# Reading an antibody interface with a bacterial toxin-antitoxin protein

The starting design is an antibody Fv set against a toxin-antitoxin system protein from Bacteria candidate phyla.

Target: MNKDFDNWNEDKKRLHDRVSIPFSNTREVWWCSLGINIGVEIDGKNENYERPVLILKVFNKEMLWVVPLTSKPKSNKFYFKILYGEGNESYVILSQSRILSAKRLIRKIDRLPEETFKKIIIKFKNQL

Starting design: VH: DVQLQESGPSLVKPSQTLSLTCSVTGDSIRYYNQSWIRKFPGNRLEYMGFVSYEGDTNYNPSLKSRISITRDTSKNQYYLDLNSVTTEDTATYYCANGVGYYWGQGTLVTVSA VL: DIVLTQSPATLSVTPGNSVSLSCRASQSVDDFLHWYQQKSHESPRLLIKYASTLFSGIPSRFSGSGSGTDFTLSINSVETEDFGMYFCQQTDDSSYTFGGGTKLEIK

A model of the two together, with the target as the first chain:
Amino acid sequence: MNKDFDNWNEDKKRLHDRVSIPFSNTREVWWCSLGINIGVEIDGKNENYERPVLILKVFNKEMLWVVPLTSKPKSNKFYFKILYGEGNESYVILSQSRILSAKRLIRKIDRLPEETFKKIIIKFKNQL
Amino acid sequence: DVQLQESGPSLVKPSQTLSLTCSVTGDSIRYYNQSWIRKFPGNRLEYMGFVSYEGDTNYNPSLKSRISITRDTSKNQYYLDLNSVTTEDTATYYCANGVGYYWGQGTLVTVSA
Amino acid sequence: DIVLTQSPATLSVTPGNSVSLSCRASQSVDDFLHWYQQKSHESPRLLIKYASTLFSGIPSRFSGSGSGTDFTLSINSVETEDFGMYFCQQTDDSSYTFGGGTKLEIK
């Protein structure tokens, strides 16, 4: 199955040239232009190549450590179930963390409660 | 902000298919799970199912053989089809975001001969 | 399916007094328990998510507690606009079961 690399490459150029960078914080859930990636690396969907991510850490204004979310149910050690935003059942994909530019951020949906976030961080650290 | 509005028939005959539309304004449904919930006479709520922000569906097992939830993100609408209805399907039908964070006004559907 | 039992079925209270509503799950739902209010002729609205997190725009006189199988919704100093039906809902499994409701009415 071919991935839509060429159209994503055009969007990537537009994102790179973006001047305005949204302000973001730890524990926030954002829709993000995750793009089209290689092999099993999770992709963004739809014409905007978008997927929600949870911000684990803000290194600086532009550099974010994130984990992607999926709505597909999974019940193993690499996934953590949450409800976010307007009651979206989702699963944090702990095994696919990555560093992203804040230029990829589309819109903020939620900020997770501290207690939920602490549980996620514990599980995340346990991946090592 | 986000507003949801149900539309469809208020009366359906037994054995027919109940079809409802939820029209959403204020935000795109592509970002949210979209659900149908119904309230029977006597104040019992039943979660019917949802279509996810990725387009996958999850249905209440008691309805799985009869229910279909679909969406059209270009129209910002999503749909309920409930097949082979009986008088026991008489209820107020709500569309809602996710598990029930925001709700439409509800529409009463009566199943009667 | 997970069954949620709400008690009491009806609760009469004089405005200004405080009340507690109970929701018991047939098996642990961790903290995936939410509380809704439905007034006459209105749609349900979310009050509390994750057992104890107050939803945006909800007055602070509402609070939730509990985890596992036993949950409580508390209303401190009930106001006249608080009368109506209250439902709990579990989202631990995908059946998203609601409780049978508690009717809060004026004494």

Numbering runs sequentially along each chain, not by an antibody scheme. All structures and outcomes here are computed predictions, and none is an experimental measurement.

The heavy chain's CDR-H1 and CDR-H2 reach target Trp31, Ser71, Asn88 and several charged side chains, while CDR-H3 lies along the Gly85–Gly87 loop. The light chain sits mainly over target Lys81, Leu83 and Glu89. Each variant is compared with the baseline, the best design so far, which is initially the starting design.

## 1. Heavy Y31T

Heavy Tyr31 rests against target Trp31 and Arg107, and its backbone hydrogen-bonds to Asn88. What does a small, polar threonine do here?

The variant ranks lower and is dropped. Threonine keeps the backbone bond and hydrogen-bonds to Arg107, but the packing disappears, as do heavy Asp27's salt bridge to Arg107 and heavy Tyr53's bond to the target Ser71 backbone. The flat indole and guanidinium groups probably favor an aromatic partner.

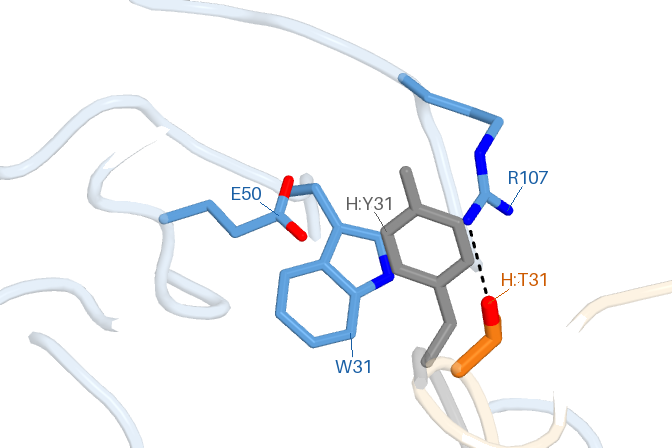
Heavy Y31T with target Trp31, Glu50 and Arg107, showing the old side chain in gray, the new one in orange and target residues in blue. In every panel, a dashed line is a polar contact in that particular model; the text goes by what most predictions agree on, which may be fewer bonds.

## 2. Heavy N33Y

Heavy Asn33 lies against target Asn88, bonds to it through its own backbone, and hydrogen-bonds to the Glu89 backbone. How does tyrosine compare?

It ranks lower, so asparagine stays. Tyrosine preserves these interactions and adds packing with target Ser71 and Glu89, but heavy Tyr53 loses its bond to the Ser71 backbone. The ring may disturb its neighbor.

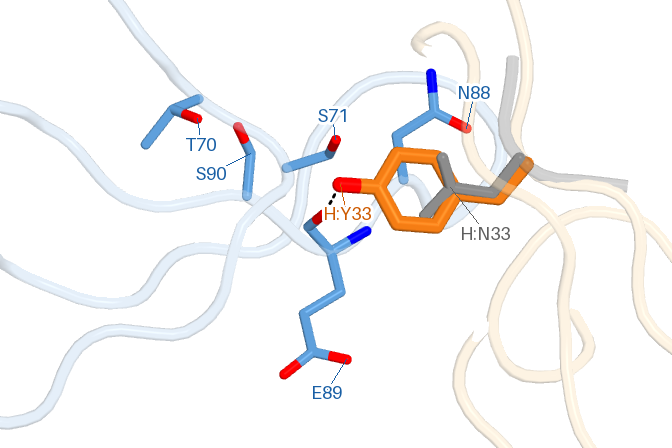
Heavy N33Y with target Thr70, Ser71, Asn88, Glu89 and Ser90.

## 3. Light D93E

Light Asp93, in CDR-L3, only grazes target Lys81. Does lengthening the acid matter?

The ranking is essentially unchanged, and the baseline stands. Glutamate's contact with Lys81 is just as marginal, with no salt bridge.

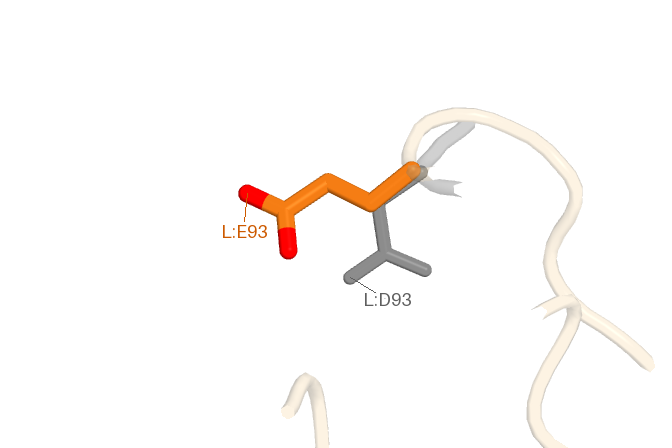
Light D93E, with no target residue near enough to draw.

## 4. Light F32W

Light Phe32, in CDR-L1, leans on target Lys81. What follows from a larger ring?

This variant ranks higher and becomes the baseline. Tryptophan spans target Lys81, Ile82 and Leu83, and its broad face probably buries more of this strand's nonpolar surface.

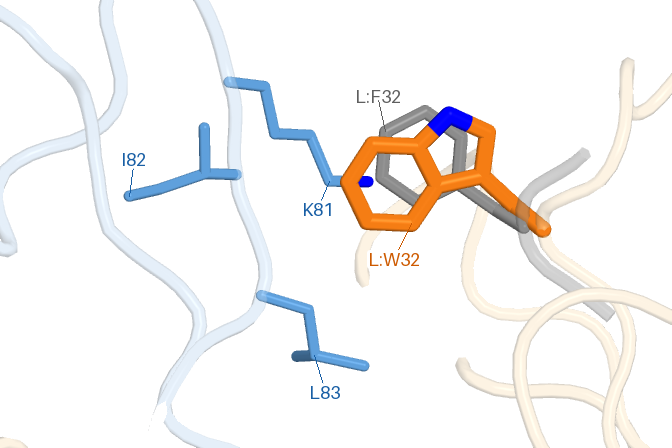
Light F32W with target Lys81, Ile82 and Leu83.

## 5. Heavy Y32L

In the baseline, heavy Tyr32 contacts target Glu86 and Asn88 and hydrogen-bonds to Arg107. Can leucine stand in?

Leucine ranks lower and is not kept. It touches only Glu86. Heavy Arg30 also loses its salt bridge to target Glu50, and heavy Tyr53 and Glu54 lose bonds to the Ser71 backbone and Thr70, respectively. Tyrosine's ring and hydroxyl may help seat both loops.

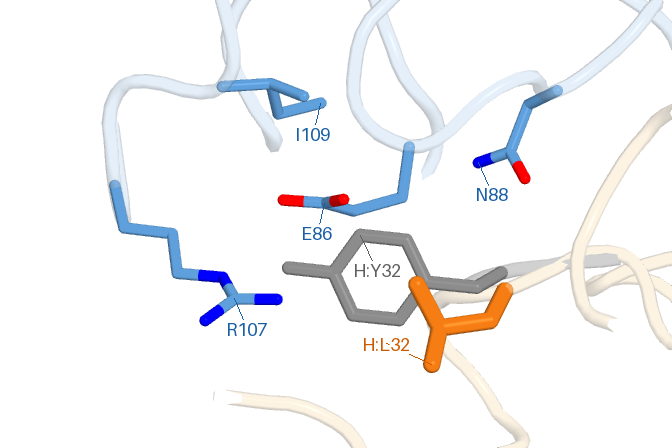
Heavy Y32L with target Glu86, Asn88, Arg107 and Ile109.

## 6. Heavy N33Y with light Trp32 present

Heavy Asn33 still engages target Asn88 and the Glu89 backbone. How does tyrosine fare on this baseline?

It ranks far lower and is discarded. Again it adds packing with target Ser71 and Glu89 while heavy Tyr53 loses its Ser71 backbone bond. The contacts do not explain the larger drop.

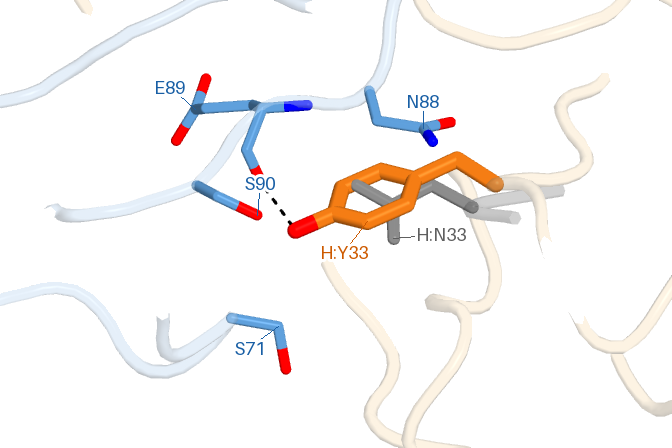
Heavy N33Y with target Ser71, Asn88, Glu89 and Ser90.

## 7. Light Y50F and D92Y

Light Tyr50 sits against target Leu83 and hydrogen-bonds to its backbone, while the backbone of light Asp92 bonds to target Lys81. What happens when the first loses its hydroxyl and the second becomes aromatic?

The pair ranks higher, and both mutations enter the baseline. Phe50 keeps the Leu83 packing without the hydrogen bond, Tyr92 keeps the backbone bond, and heavy Glu54 gains packing with target Lys45. Less polar side chains may suit this strand, but neither mutation can be credited alone.

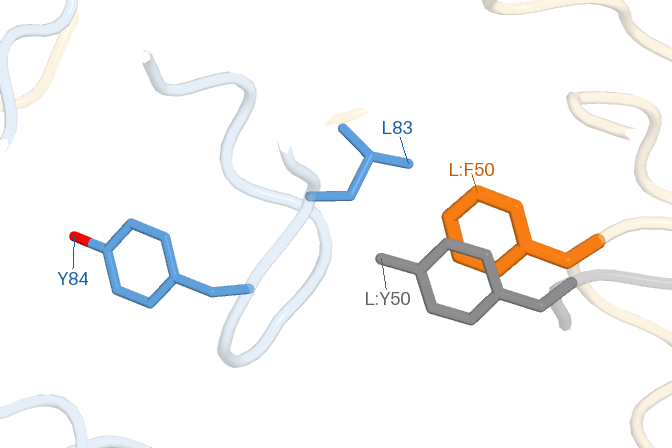
Light Y50F with target Leu83 and Tyr84.

## 8. Heavy N33D and light S52D

Heavy Asn33 holds target Asn88 and the Glu89 backbone, whereas light Ser52 has no lasting contact with the target. What does aspartate at both positions do?

The variant ranks far lower, and neither mutation survives. Asp33 retains the local contacts and Asp52 stays uninvolved. Heavy Asp56 gains a bond to target Ser71, but heavy Tyr32 leaves Asn88, and heavy Tyr53 loses Tyr84 and the Ser71 backbone bond. A negative charge near target Glu89 may be unfavorable, though the two mutations cannot be separated.

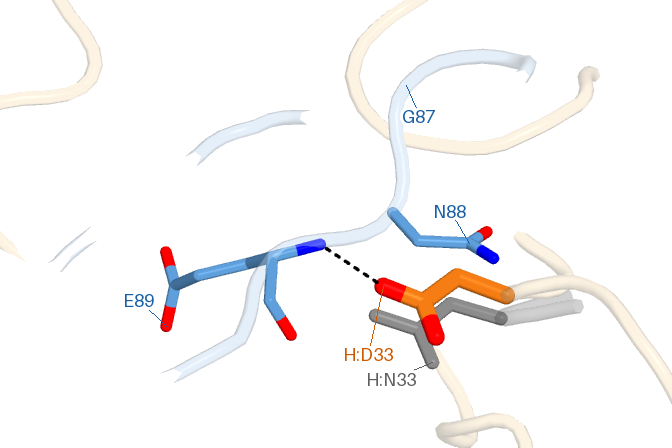
Heavy N33D with target Gly87, Asn88 and Glu89.

## 9. Light T91V

Light Thr91 hydrogen-bonds through its backbone to target Lys81. How does valine, similar in shape but nonpolar, perform?

Valine ranks lower, so threonine remains. It meets target Leu83 but gives up the Lys81 bond. Heavy Phe50 gains contact with Glu89, while heavy Glu54 loses its Lys45 packing and heavy Val99 its backbone pairing with Gly87. Threonine's hydroxyl may help position the surrounding loops.

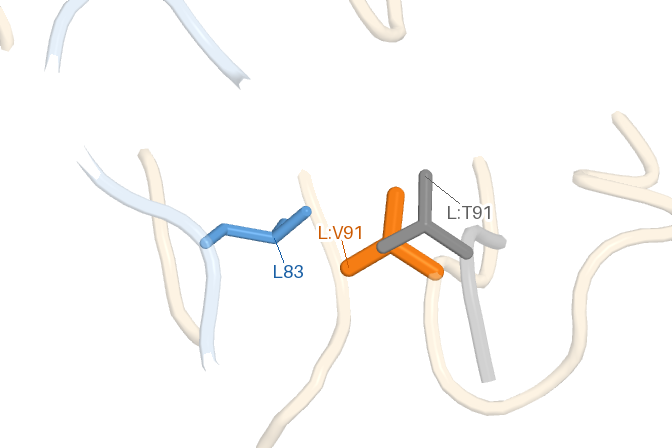
Light T91V with target Leu83.

## 10. Heavy Y102F

Heavy Tyr102, in CDR-H3, lies against target Glu86. What does removing its hydroxyl change?

The variant ranks about level with the baseline, which is retained. Phenylalanine keeps the Glu86 contact, suggesting that the ring suffices, although heavy Glu54's packing with target Lys45 lapses.

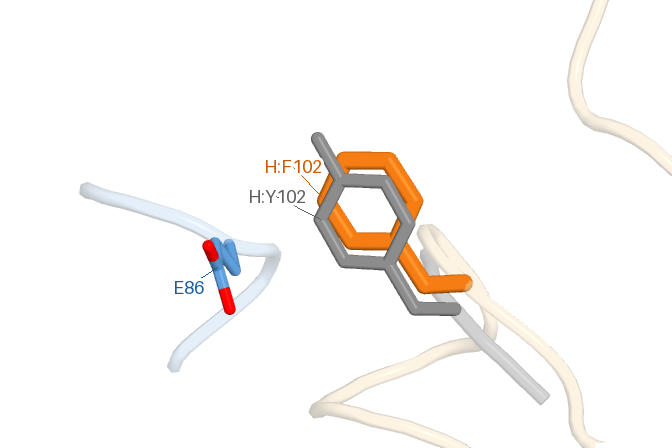
Heavy Y102F with target Glu86.

## 11. Heavy Y53F

Heavy Tyr53 nestles among target Trp31, Pro52, Ser71, Tyr84 and Ser90, hydrogen-bonding to Ser90 and the Ser71 backbone. What does removing this hydroxyl change?

Phenylalanine ranks lower and is set aside. It keeps Trp31, Pro52 and Ser71 and adds Thr70, but loses both hydrogen bonds and the packing with Tyr84 and Ser90. Heavy Asp56 gains a bond to Ser71 as heavy Glu54 stops packing there. The hydroxyl probably anchors the ring in this partly polar pocket.

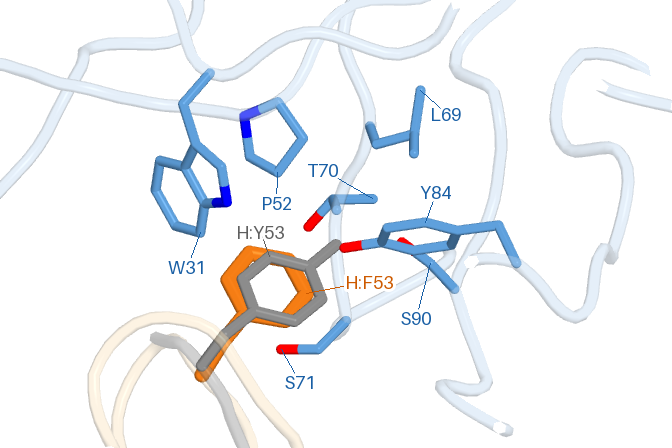
Heavy Y53F with target Trp31, Pro52, Leu69, Thr70, Ser71, Tyr84 and Ser90.

## 12. Heavy D56W

Heavy Asp56 lies alongside target Lys72 and forms a salt bridge with it. How does tryptophan compare?

The two rank about equally, and aspartate stays. Tryptophan covers target Lys72 and Pro73, while heavy Glu54 loses its packing with Ser71. The added nonpolar contact may offset the missing salt bridge.

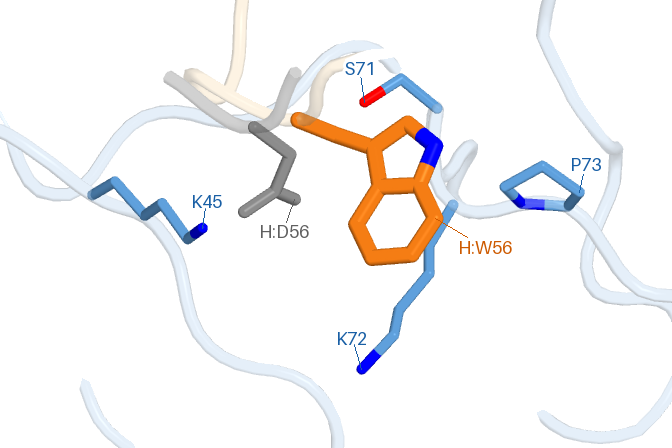
Heavy D56W with target Lys45, Ser71, Lys72 and Pro73.

## 13. Heavy G100A

Heavy Gly100, in CDR-H3, makes no consistent contact with the target. Does adding a methyl group matter?

Alanine ranks higher and joins the baseline. It stays off the target too, but heavy Asn97 gains a bond to the target Glu86 backbone and heavy Val99 now presses against Gly87. Alanine is less flexible than glycine and may steady the loop in a shape that fits.

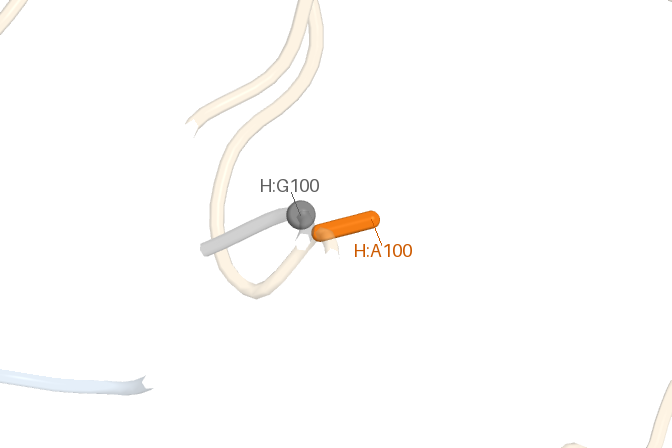
Heavy G100A, with no target residue within drawing distance.

## 14. Light D93M

Light Asp93 still only brushes target Lys81. What does an uncharged methionine do?

The ranking hardly moves, and the mutation is not adopted. Methionine also just skims Lys81. Together with the glutamate variant, this suggests that the position contributes little.

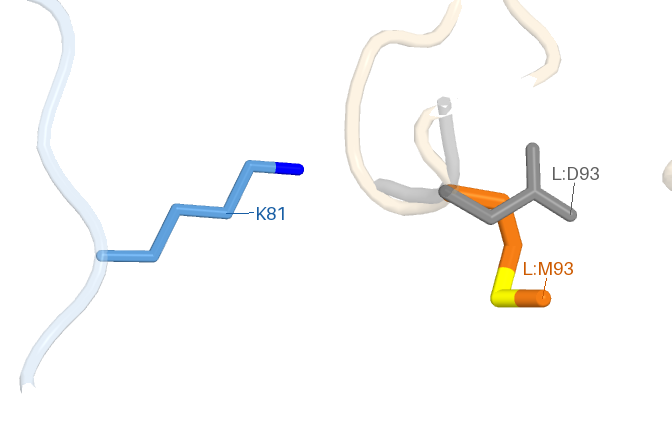
Light D93M with target Lys81.

## 15. Heavy N33H

Heavy Asn33 bonds through its backbone to target Asn88 and also bonds to the Glu89 backbone. How does histidine fare?

It ranks far lower, leaving the baseline intact. Histidine keeps those bonds and adds packing with Asn88, but heavy Tyr31's backbone bond shifts from target Tyr84 to Asn88, heavy Tyr32 leaves Ile109, and heavy Tyr53 loses its Thr70 backbone bond. Every replacement tried here coincides with a lost Tyr53 bond, so a compact, neutral amide may best accommodate its neighbors.

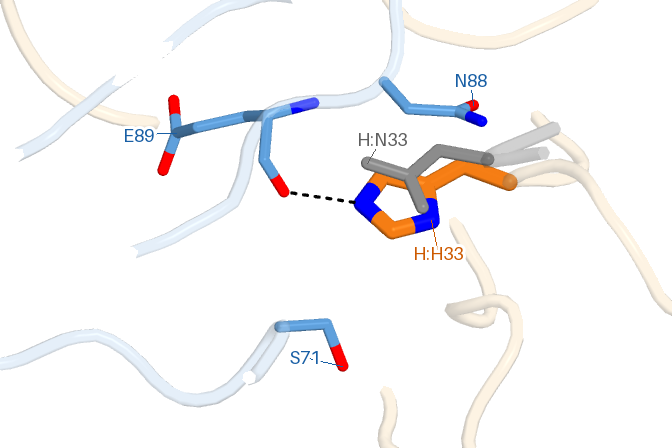
Heavy N33H with target Ser71, Asn88 and Glu89.

## What this target wants from a binder

The best design carries light F32W, Y50F and D92Y and heavy G100A. It ranks far higher than the start, and its interface is predicted with confidence.

Final design: VH: DVQLQESGPSLVKPSQTLSLTCSVTGDSIRYYNQSWIRKFPGNRLEYMGFVSYEGDTNYNPSLKSRISITRDTSKNQYYLDLNSVTTEDTATYYCANGVAYYWGQGTLVTVSA VL: DIVLTQSPATLSVTPGNSVSLSCRASQSVDDWLHWYQQKSHESPRLLIKFASTLFSGIPSRFSGSGSGTDFTLSINSVETEDFGMYFCQQTYDSSYTFGGGTKLEIK

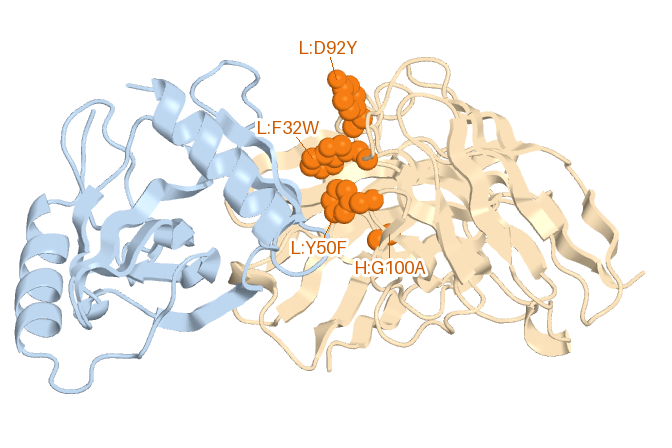
The final complex, with the target in pale blue, the binder in pale orange and side chains that differ from the start as orange spheres.

On the heavy chain, the predictions favor tyrosines at 31 and 32, facing the target patch of Trp31, Asn88, Arg107 and Ile109. They favor asparagine at 33 beside Asn88 and Glu89, tyrosine with its hydroxyl at 53 in the pocket by Ser71 and Ser90, and alanine over glycine at 100. Heavy Asp27, Arg30 and Glu54 supply modelled salt bridges, though no variant tests them.

On the light chain, they favor tryptophan at 32 over the target's Lys81–Leu83 strand, threonine at 91, and Phe50 with Tyr92 as a pair. Light 93 and heavy 56 and 102 tolerate the replacements tried.

The predictions argue against shrinking the CDR-H1 tyrosines, putting a ring or probably an acid at heavy 33, and stripping the hydroxyl from heavy 53 or light 91. Extra packing at a mutated position does not appear to pay when the surrounding hydrogen bonds give way.